# Design review: a nanobody against a plasmid stabilization system protein

A tryptophan, with its broad ring and single hydrogen-bond donor, stands out in the largely helical site on this target, a plasmid stabilization system protein from Planctomycetia.

Target sequence: MGLQLRILPRAEHDAQAINDYLYQRTAEGAQRWWLAFEAAVALAAELPQACGLAPEGEATPFEVRQFLFKTRRGRTYRGLFVTVGDELRVLRVRGPGQPPLSEDELA

Starting nanobody: QVQLVESGGGLVQPRGSLRLSCAASGFTLSRAVTSWYRQAPGKEREMVSTIGSLLGITNYSDSVKGRFTISRDNAKNTVYLHMNSLKPEDTAVYYCNALRRDDYPWGQGTQVTVSS

Backbone model:
Amino acid sequence: MGLQLRILPRAEHDAQAINDYLYQRTAEGAQRWWLAFEAAVALAAELPQACGLAPEGEATPFEVRQFLFKTRRGRTYRGLFVTVGDELRVLRVRGPGQPPLSEDELA
Amino acid sequence: QVQLVESGGGLVQPRGSLRLSCAASGFTLSRAVTSWYRQAPGKEREMVSTIGSLLGITNYSDSVKGRFTISRDNAKNTVYLHMNSLKPEDTAVYYCNALRRDDYPWGQGTQVTVSS
Repeated sequence: MGLQLRILPRAEHDAQAINDYLYQRTAEGAQRWWLAFEAAVALAAELPQACGLAPEGEATPFEVRQFLFKTRRGRTYRGLFVTVGDELRVLRVRGPGQPPLSEDELA
Repeated sequence: QVQLVESGGGLVQPRGSLRLSCAASGFTLSRAVTSWYRQAPGKEREMVSTIGSLLGITNYSDSVKGRFTISRDNAKNTVYLHMNSLKPEDTAVYYCNALRRDDYPWGQGTQVTVSS
């Protein structure tokens, strides 16, 4: 029943950069972040309509949604996605407190 | 029983290659975040590479980028570390672990020794 997952190159790079940053503090923390991220993507693919609209979508002609997830310490991350046919496409991954992206940063 | 078993270590010449294996039993690696770590004598254990569960995204430490490749064979429930262009500083005991929701099993390790 869930959508097919597709992570776009910018989102993959975002995830790798976050992981690199967290690894500098603790290897286990970086690995737990990765698990949390993938669990959140899986849930979004099962229930995309339960995910809220992203503020970035206000500047675009298409619906951009976000899934939220936390690490153990409660820092909130956002994954930005669109649905296209039977695919969920992850556009970007945002760290805590990062401002909304412009339209050019979504593509 | 949940278990990880590393194999494939050994003695190798500089610029040589090795493939390490991490075979899982009692759970599926496609549902775990699997990482390779290494520990050289007198040093702290460090992460070498990781592979995600669902999306299969890979990441590498700077010291191995371009030389090592992590991969997973779901049919064999095994994660590999393909090591090329080996250097003496790659000498270490290599460990795999798999992070699951509330479980963090580690293997026993396999020795890699790079010498001329």

All structures and binding effects here are computed rather than measured, and may be mistaken. Numbering runs sequentially along each chain, without an antibody scheme. Each step makes substitutions in the parent sequence, the best binder so far, and is judged against it.

## 1. Leu55Phe/Tyr104Asp

Leu55 in CDR2 rests against target Leu5, Phe37, Glu38 and Val41, while Tyr104 in CDR3 meets target Glu28 and hydrogen-bonds to Gln31. As modeled, the pair appears to impair binding severely. No reliable complex emerges, so contacts cannot explain the loss.

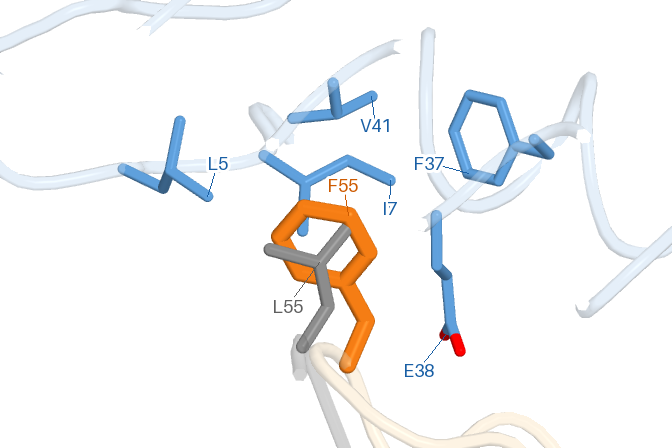
Leu55Phe, with the old side chain gray, the new one orange, and target residues including Leu5, Phe37 and Val41 blue. Dashes in these pictures mark polar contacts in a single prediction; the text counts only contacts that most of the models share.

## 2. Leu55Phe/Ile57Phe/Arg101Phe

Near Leu55, Ile57 contacts target Ile7, Glu12 and Trp34; Arg101 in CDR3 grazes target Arg32 and Leu35. In this binder, the substitutions are predicted to reduce binding. Phe55 adds target Ile7 and Phe57 adds target Phe37, but the backbone hydrogen bond from position 55 to target Glu38 disappears, which may outweigh the extra packing.

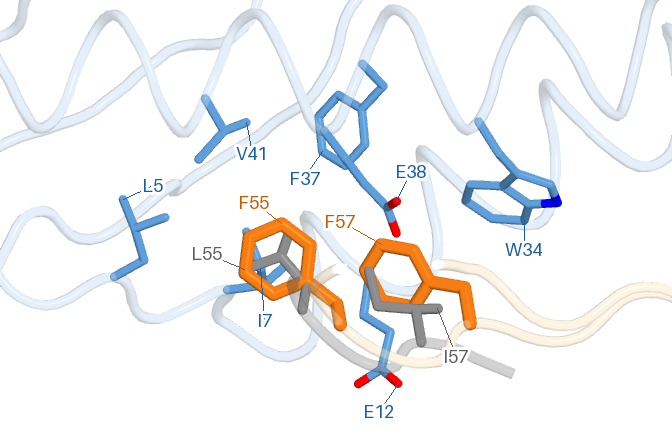
Leu55Phe/Ile57Phe among target Ile7, Trp34, Phe37 and Glu38.

## 3. Leu54Tyr/Leu55Tyr/Ile57Thr

These aliphatic CDR2 residues cover a mostly nonpolar patch including target Leu5, Ile7, Trp34 and Val41. Checked in silico, the set looks like a major downgrade. The binder cannot be placed with confidence, perhaps because three new hydroxyls suit that patch poorly.

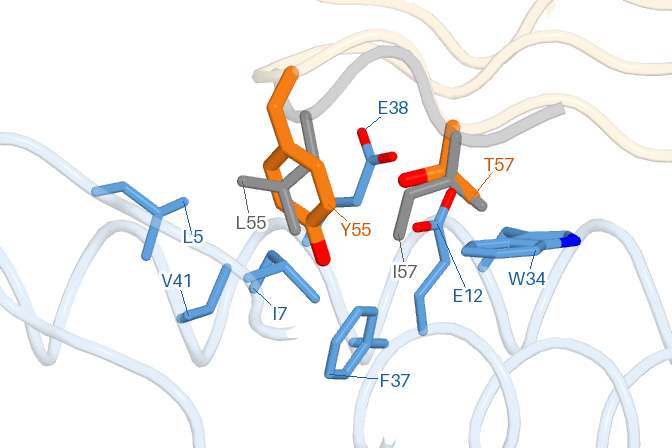
Leu55Tyr/Ile57Thr beside target Leu5, Ile7, Trp34 and Val41.

## 4. Asn97Tyr/Tyr104Asp

Asn97 and Tyr104, both in CDR3, hydrogen-bond to target Gln31. Replacing them appears to weaken modeled binding sharply. There is no dependable structure, though disturbing two partners of one glutamine is a plausible cause.

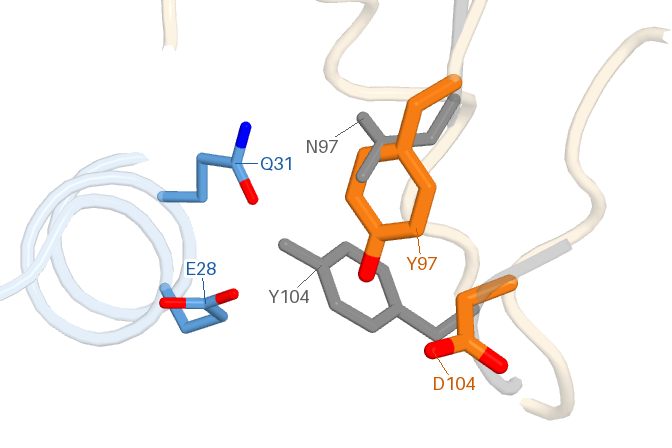
Asn97Tyr/Tyr104Asp with target Glu28 and Gln31.

## 5. Gly52Ser/Leu55Phe

Gly52 in CDR2 only brushes target Trp34 and Glu38, and Leu55 lies on the nonpolar patch. Here the pair is predicted to boost binding greatly, and it enters the parent sequence.

Ser52 sits against target Trp34 and hydrogen-bonds to Glu38. Phe55 extends to target Arg6 and Ile7 and, unlike in step 2, keeps its backbone bond to Glu38. Binder Asn59 also gains a bond to target Trp34. The serine may anchor the loop so that the larger ring fits, although neither substitution is tested alone.

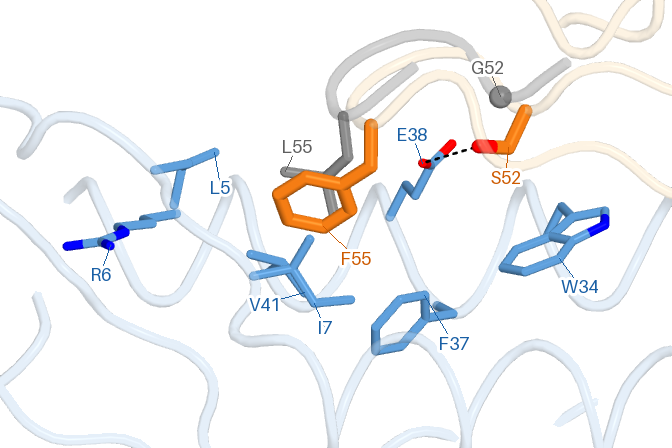
Gly52Ser/Leu55Phe among target Arg6, Ile7, Trp34 and Glu38.

## 6. Ser53Ala/Ile57Phe/Tyr104Asp

Ser53 bonds to target Glu38 through both side chain and backbone. Ile57 now touches target Glu12, Gln16 and Trp34, while Tyr104 only skims target Glu28 and Arg32. By computation this looks like an upgrade, and all three are carried forward.

Phe57 reaches target Ile7 and Ala15 while retaining Glu12 and Trp34, so fuller packing may explain the gain. Ala53 keeps the backbone bond, and Asp104 makes no lasting contact.

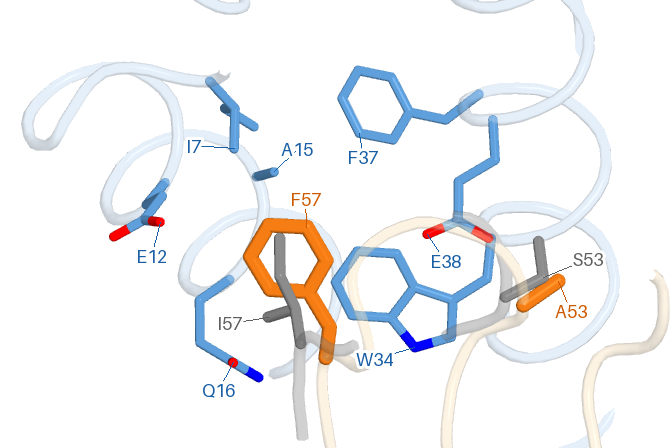
Ser53Ala/Ile57Phe near target Ile7, Ala15, Trp34 and Glu38.

## 7. Ser52Asp/Phe57Met

Ser52 hydrogen-bonds to target Glu38, and Phe57 spans target Ile7, Glu12, Ala15 and Trp34. When modeled, this pair appears to impair binding badly. Met57 keeps those four neighbors, but Asp52 puts a negative charge beside target Glu38, and binder Phe55 loses its backbone bond there. Repulsion is the likeliest explanation.

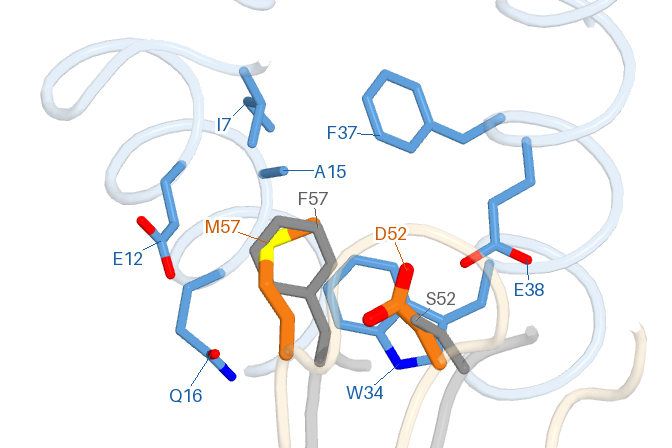
Ser52Asp/Phe57Met with target Ile7, Trp34 and Glu38.

## 8. Ser52Ile/Ala53Pro/Asn97Trp

Ser52 and the Ala53 backbone bond to target Glu38, as Asn97 does to target Gln31. These substitutions are expected to reduce binding steeply. No trustworthy arrangement is found; isoleucine lacks a hydroxyl and proline a backbone NH, so the glutamate probably loses two donors.

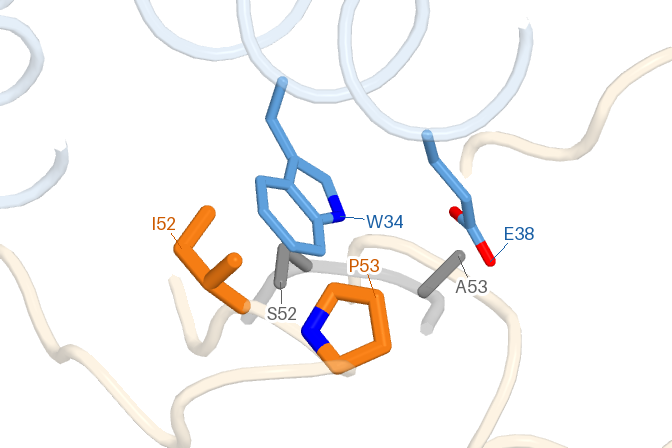
Ser52Ile/Ala53Pro beside target Trp34 and Glu38.

## 9. Thr50His/Asn59Ser

In CDR2, Thr50 lightly touches target Tyr23 and Trp34, while Asn59 bonds to target Asn19, Asp20 and Trp34. In silico, the pair looks like a downgrade. His50 picks up bonds to target Asn19 and Trp34, but Ser59 reaches only Asn19. The histidine apparently cannot replace the asparagine's network.

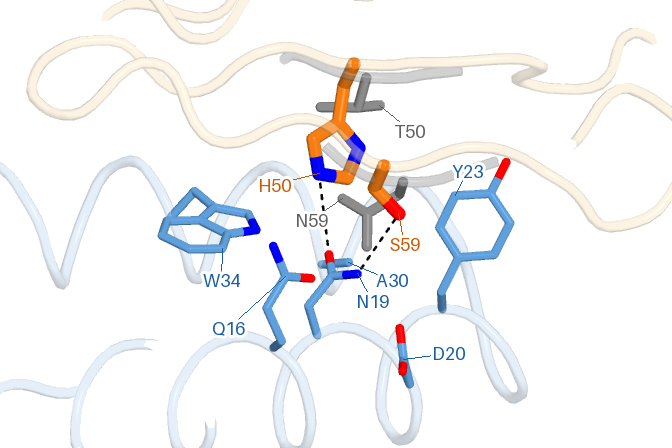
Thr50His/Asn59Ser among target Asn19, Asp20, Tyr23 and Trp34.

## 10. Thr50Tyr/Ser52Arg

Both small residues lie by target Trp34, with Ser52 also bonded to Glu38. The modeled change appears to damage binding heavily and leaves the binder's placement uncertain. Arginine could in principle pair with the glutamate, but there may be no room for such bulky side chains.

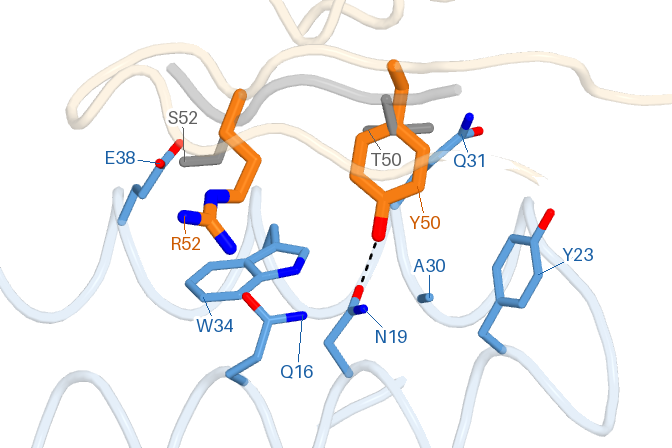
Thr50Tyr/Ser52Arg near target Tyr23, Trp34 and Glu38.

## 11. Arg31Asp/Ser52Ala/Phe57Leu

Arg31 in CDR1 has no stable partner, Ser52 bonds to target Glu38, and Phe57 reaches target Ile7 and Ala15. In this binder, the trio lowers predicted binding. Asp31 stays unengaged, Ala52 loses the hydrogen bond, and Leu57 misses both nonpolar residues. Either loss could be responsible.

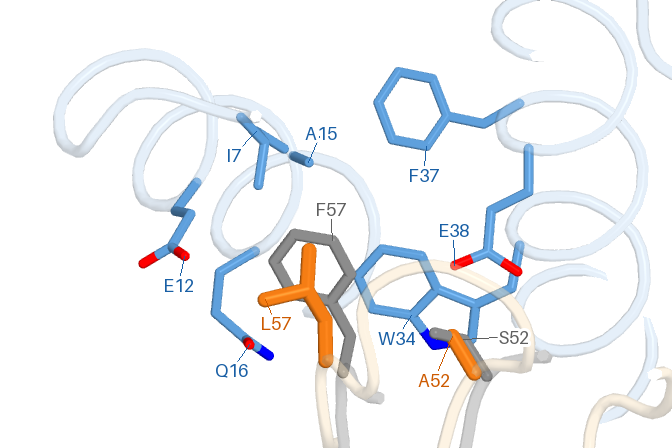
Ser52Ala/Phe57Leu with target Ile7, Ala15, Trp34 and Glu38.

## 12. Thr50Glu/Ser52His/Phe55Tyr

Thr50 and Ser52 adjoin target Trp34, and Phe55 covers target Leu5, Ile7, Phe37, Glu38 and Val41. The computed result looks like a severe downgrade, with no credible complex. Crowding near the tryptophan or a hydroxyl on the nonpolar patch could contribute.

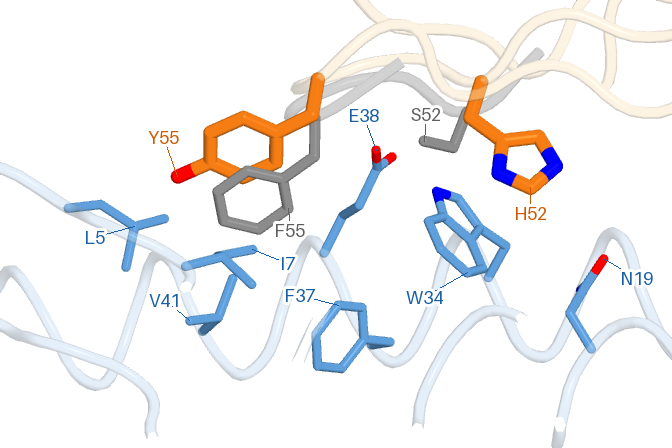
Ser52His/Phe55Tyr among target Leu5, Trp34, Phe37 and Glu38.

## 13. Val33Ile/Leu54Gln/Arg101Met

Val33 in CDR1 contacts target Gln31, Trp34 and Leu35, the last of which Arg101 grazes. Leu54 leans on target Leu5 and Glu38. Modeled together, the substitutions appear to impair binding. Ile33 keeps the same neighbors and Met101 settles against target Leu35, but Gln54 retains only its backbone bond. Lost nonpolar packing at position 54 is the probable cost.

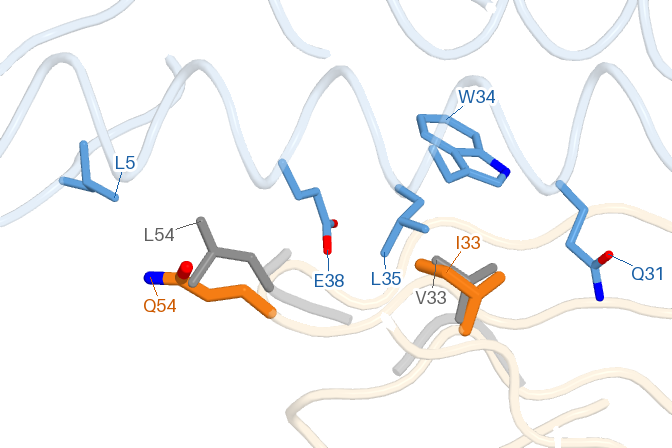
Val33Ile/Leu54Gln beside target Leu5, Gln31, Leu35 and Glu38.

## 14. Leu54Ile/Asn59Ala

Leu54 touches target Leu5 and Glu38, and Asn59 bonds to target Asn19, Asp20 and Trp34. The pair is predicted to reduce binding. Ile54 preserves its contacts, whereas Ala59 merely rests on target Tyr23, which points to the missing hydrogen bonds.

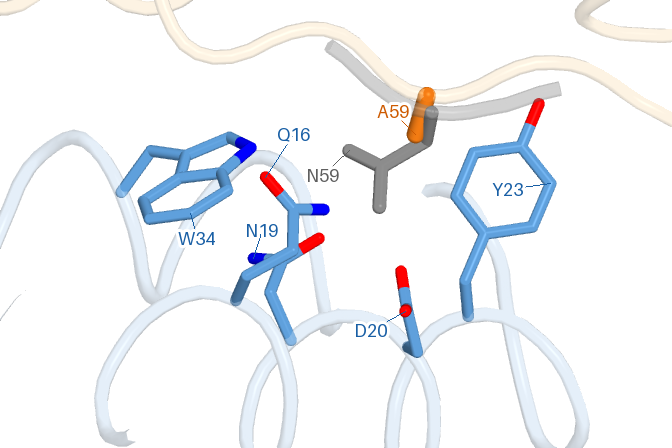
Asn59Ala with target Asn19, Asp20, Tyr23 and Trp34.

## 15. Ser52Thr/Leu54Phe

Both residues engage target Glu38, with Ser52 also against target Trp34 and Leu54 against target Leu5. Checked computationally, this looks like a downgrade. Thr52 keeps the hydrogen bond and Phe54 adds target Ala42, so local contacts do not explain it. A shift in seating might, since binder Met47 and Phe57 both lose some packing.

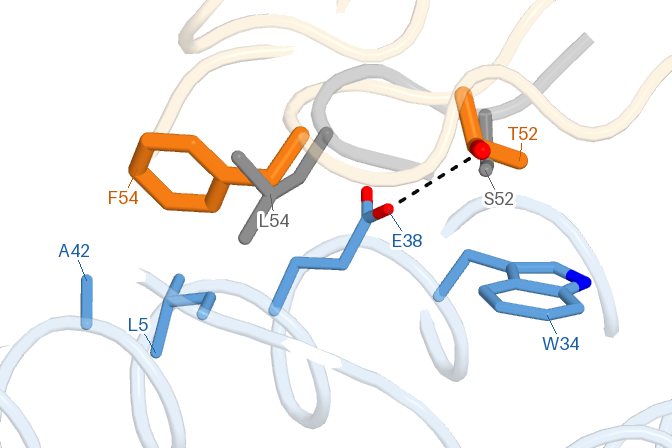
Ser52Thr/Leu54Phe near target Leu5, Trp34, Glu38 and Ala42.

## 16. Gly56Asn/Phe57Ile

Gly56 hardly meets target Glu38, while Phe57 spans target Ile7, Glu12, Ala15 and Trp34. In the model, the pair appears to weaken binding. Asn56 adds nothing, and Ile57 falls short of target Ile7 and Ala15, suggesting that the ring's reach matters.

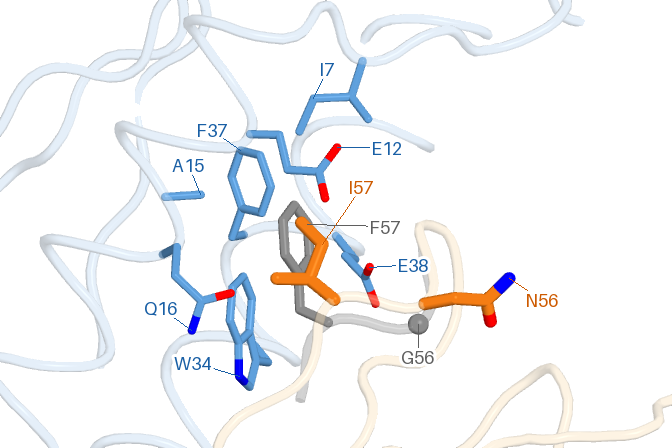
Gly56Asn/Phe57Ile among target Ile7, Ala15, Trp34 and Glu38.

## 17. Gly56Tyr/Phe57Leu/Asn59Asp

Gly56 is peripheral, Phe57 reaches target Ile7 and Ala15, and Asn59 bonds to target Asn19, Asp20 and Trp34. Here the set reduces expected binding. Leu57 again loses the two nonpolar contacts. Asp59 bonds to target Gln16 and Trp34 but sits close to Asp20, which probably repels it.

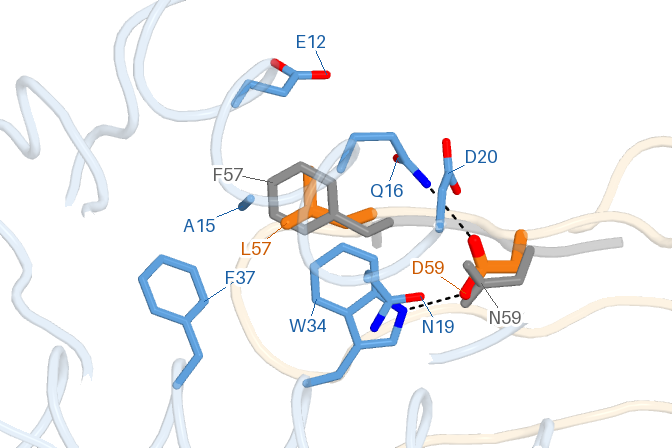
Phe57Leu/Asn59Asp beside target Ala15, Gln16, Asp20 and Trp34.

## 18. Phe57Leu/Leu99Pro

Phe57 bridges target Ile7, Ala15 and Trp34, and Leu99 in CDR3 lies along target Gln31, Arg32 and Leu35. In silico, this looks like a large downgrade. Leu57 holds only target Glu12 and Trp34, and Pro99 only target Gln31. The drop exceeds those of the other Leu57 variants, suggesting an added cost from proline.

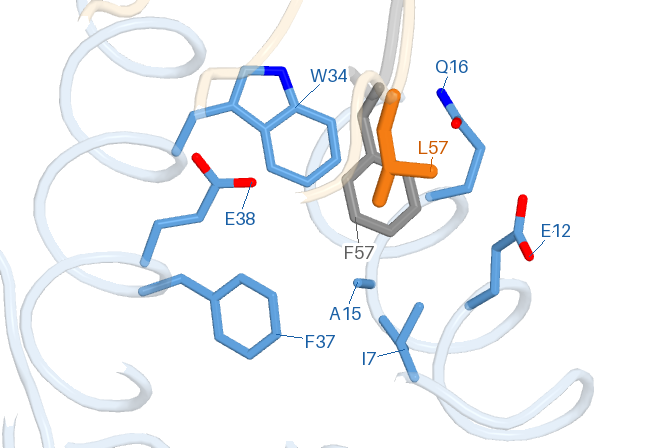
Phe57Leu with target Ile7, Glu12, Ala15 and Trp34.

## What this target wants from a binder

The best design comes from step 6 and carries Gly52Ser/Ser53Ala/Leu55Phe/Ile57Phe/Tyr104Asp. It has a confidently modeled interface and is predicted to bind far better than the start.

Final sequence: QVQLVESGGGLVQPRGSLRLSCAASGFTLSRAVTSWYRQAPGKEREMVSTISALFGFTNYSDSVKGRFTISRDNAKNTVYLHMNSLKPEDTAVYYCNALRRDDDPWGQGTQVTVSS

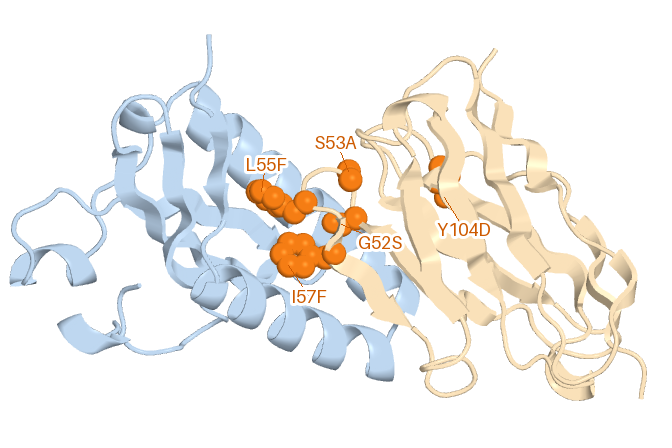
The final complex, with the target pale blue, the binder pale orange and side chains that differ from the start as orange spheres.

The predictions favor an interface led by CDR2. Target Glu38 is held by a small hydrogen-bond donor, serine, at binder position 52 and by the backbone of 53 to 55. Leucine at 54 and phenylalanines at 55 and 57 cover the nonpolar surface around target Leu5, Ile7 and Trp34, though the rings appear in improved designs only alongside Ser52. A neutral amide at 59 links target Asn19, Asp20 and Trp34. Outside the loop, binder Ser35 and Asn97 bond to target Gln31, while Val33, Met47 and Leu99 supply nonpolar packing around it.

The predictions disfavor acids at 52 or 59, bulk at 50 and 52, polar side chains at 54 and 55, smaller residues at 57, and proline at 53 or 99. Every step combines substitutions, so each of these preferences is an inference.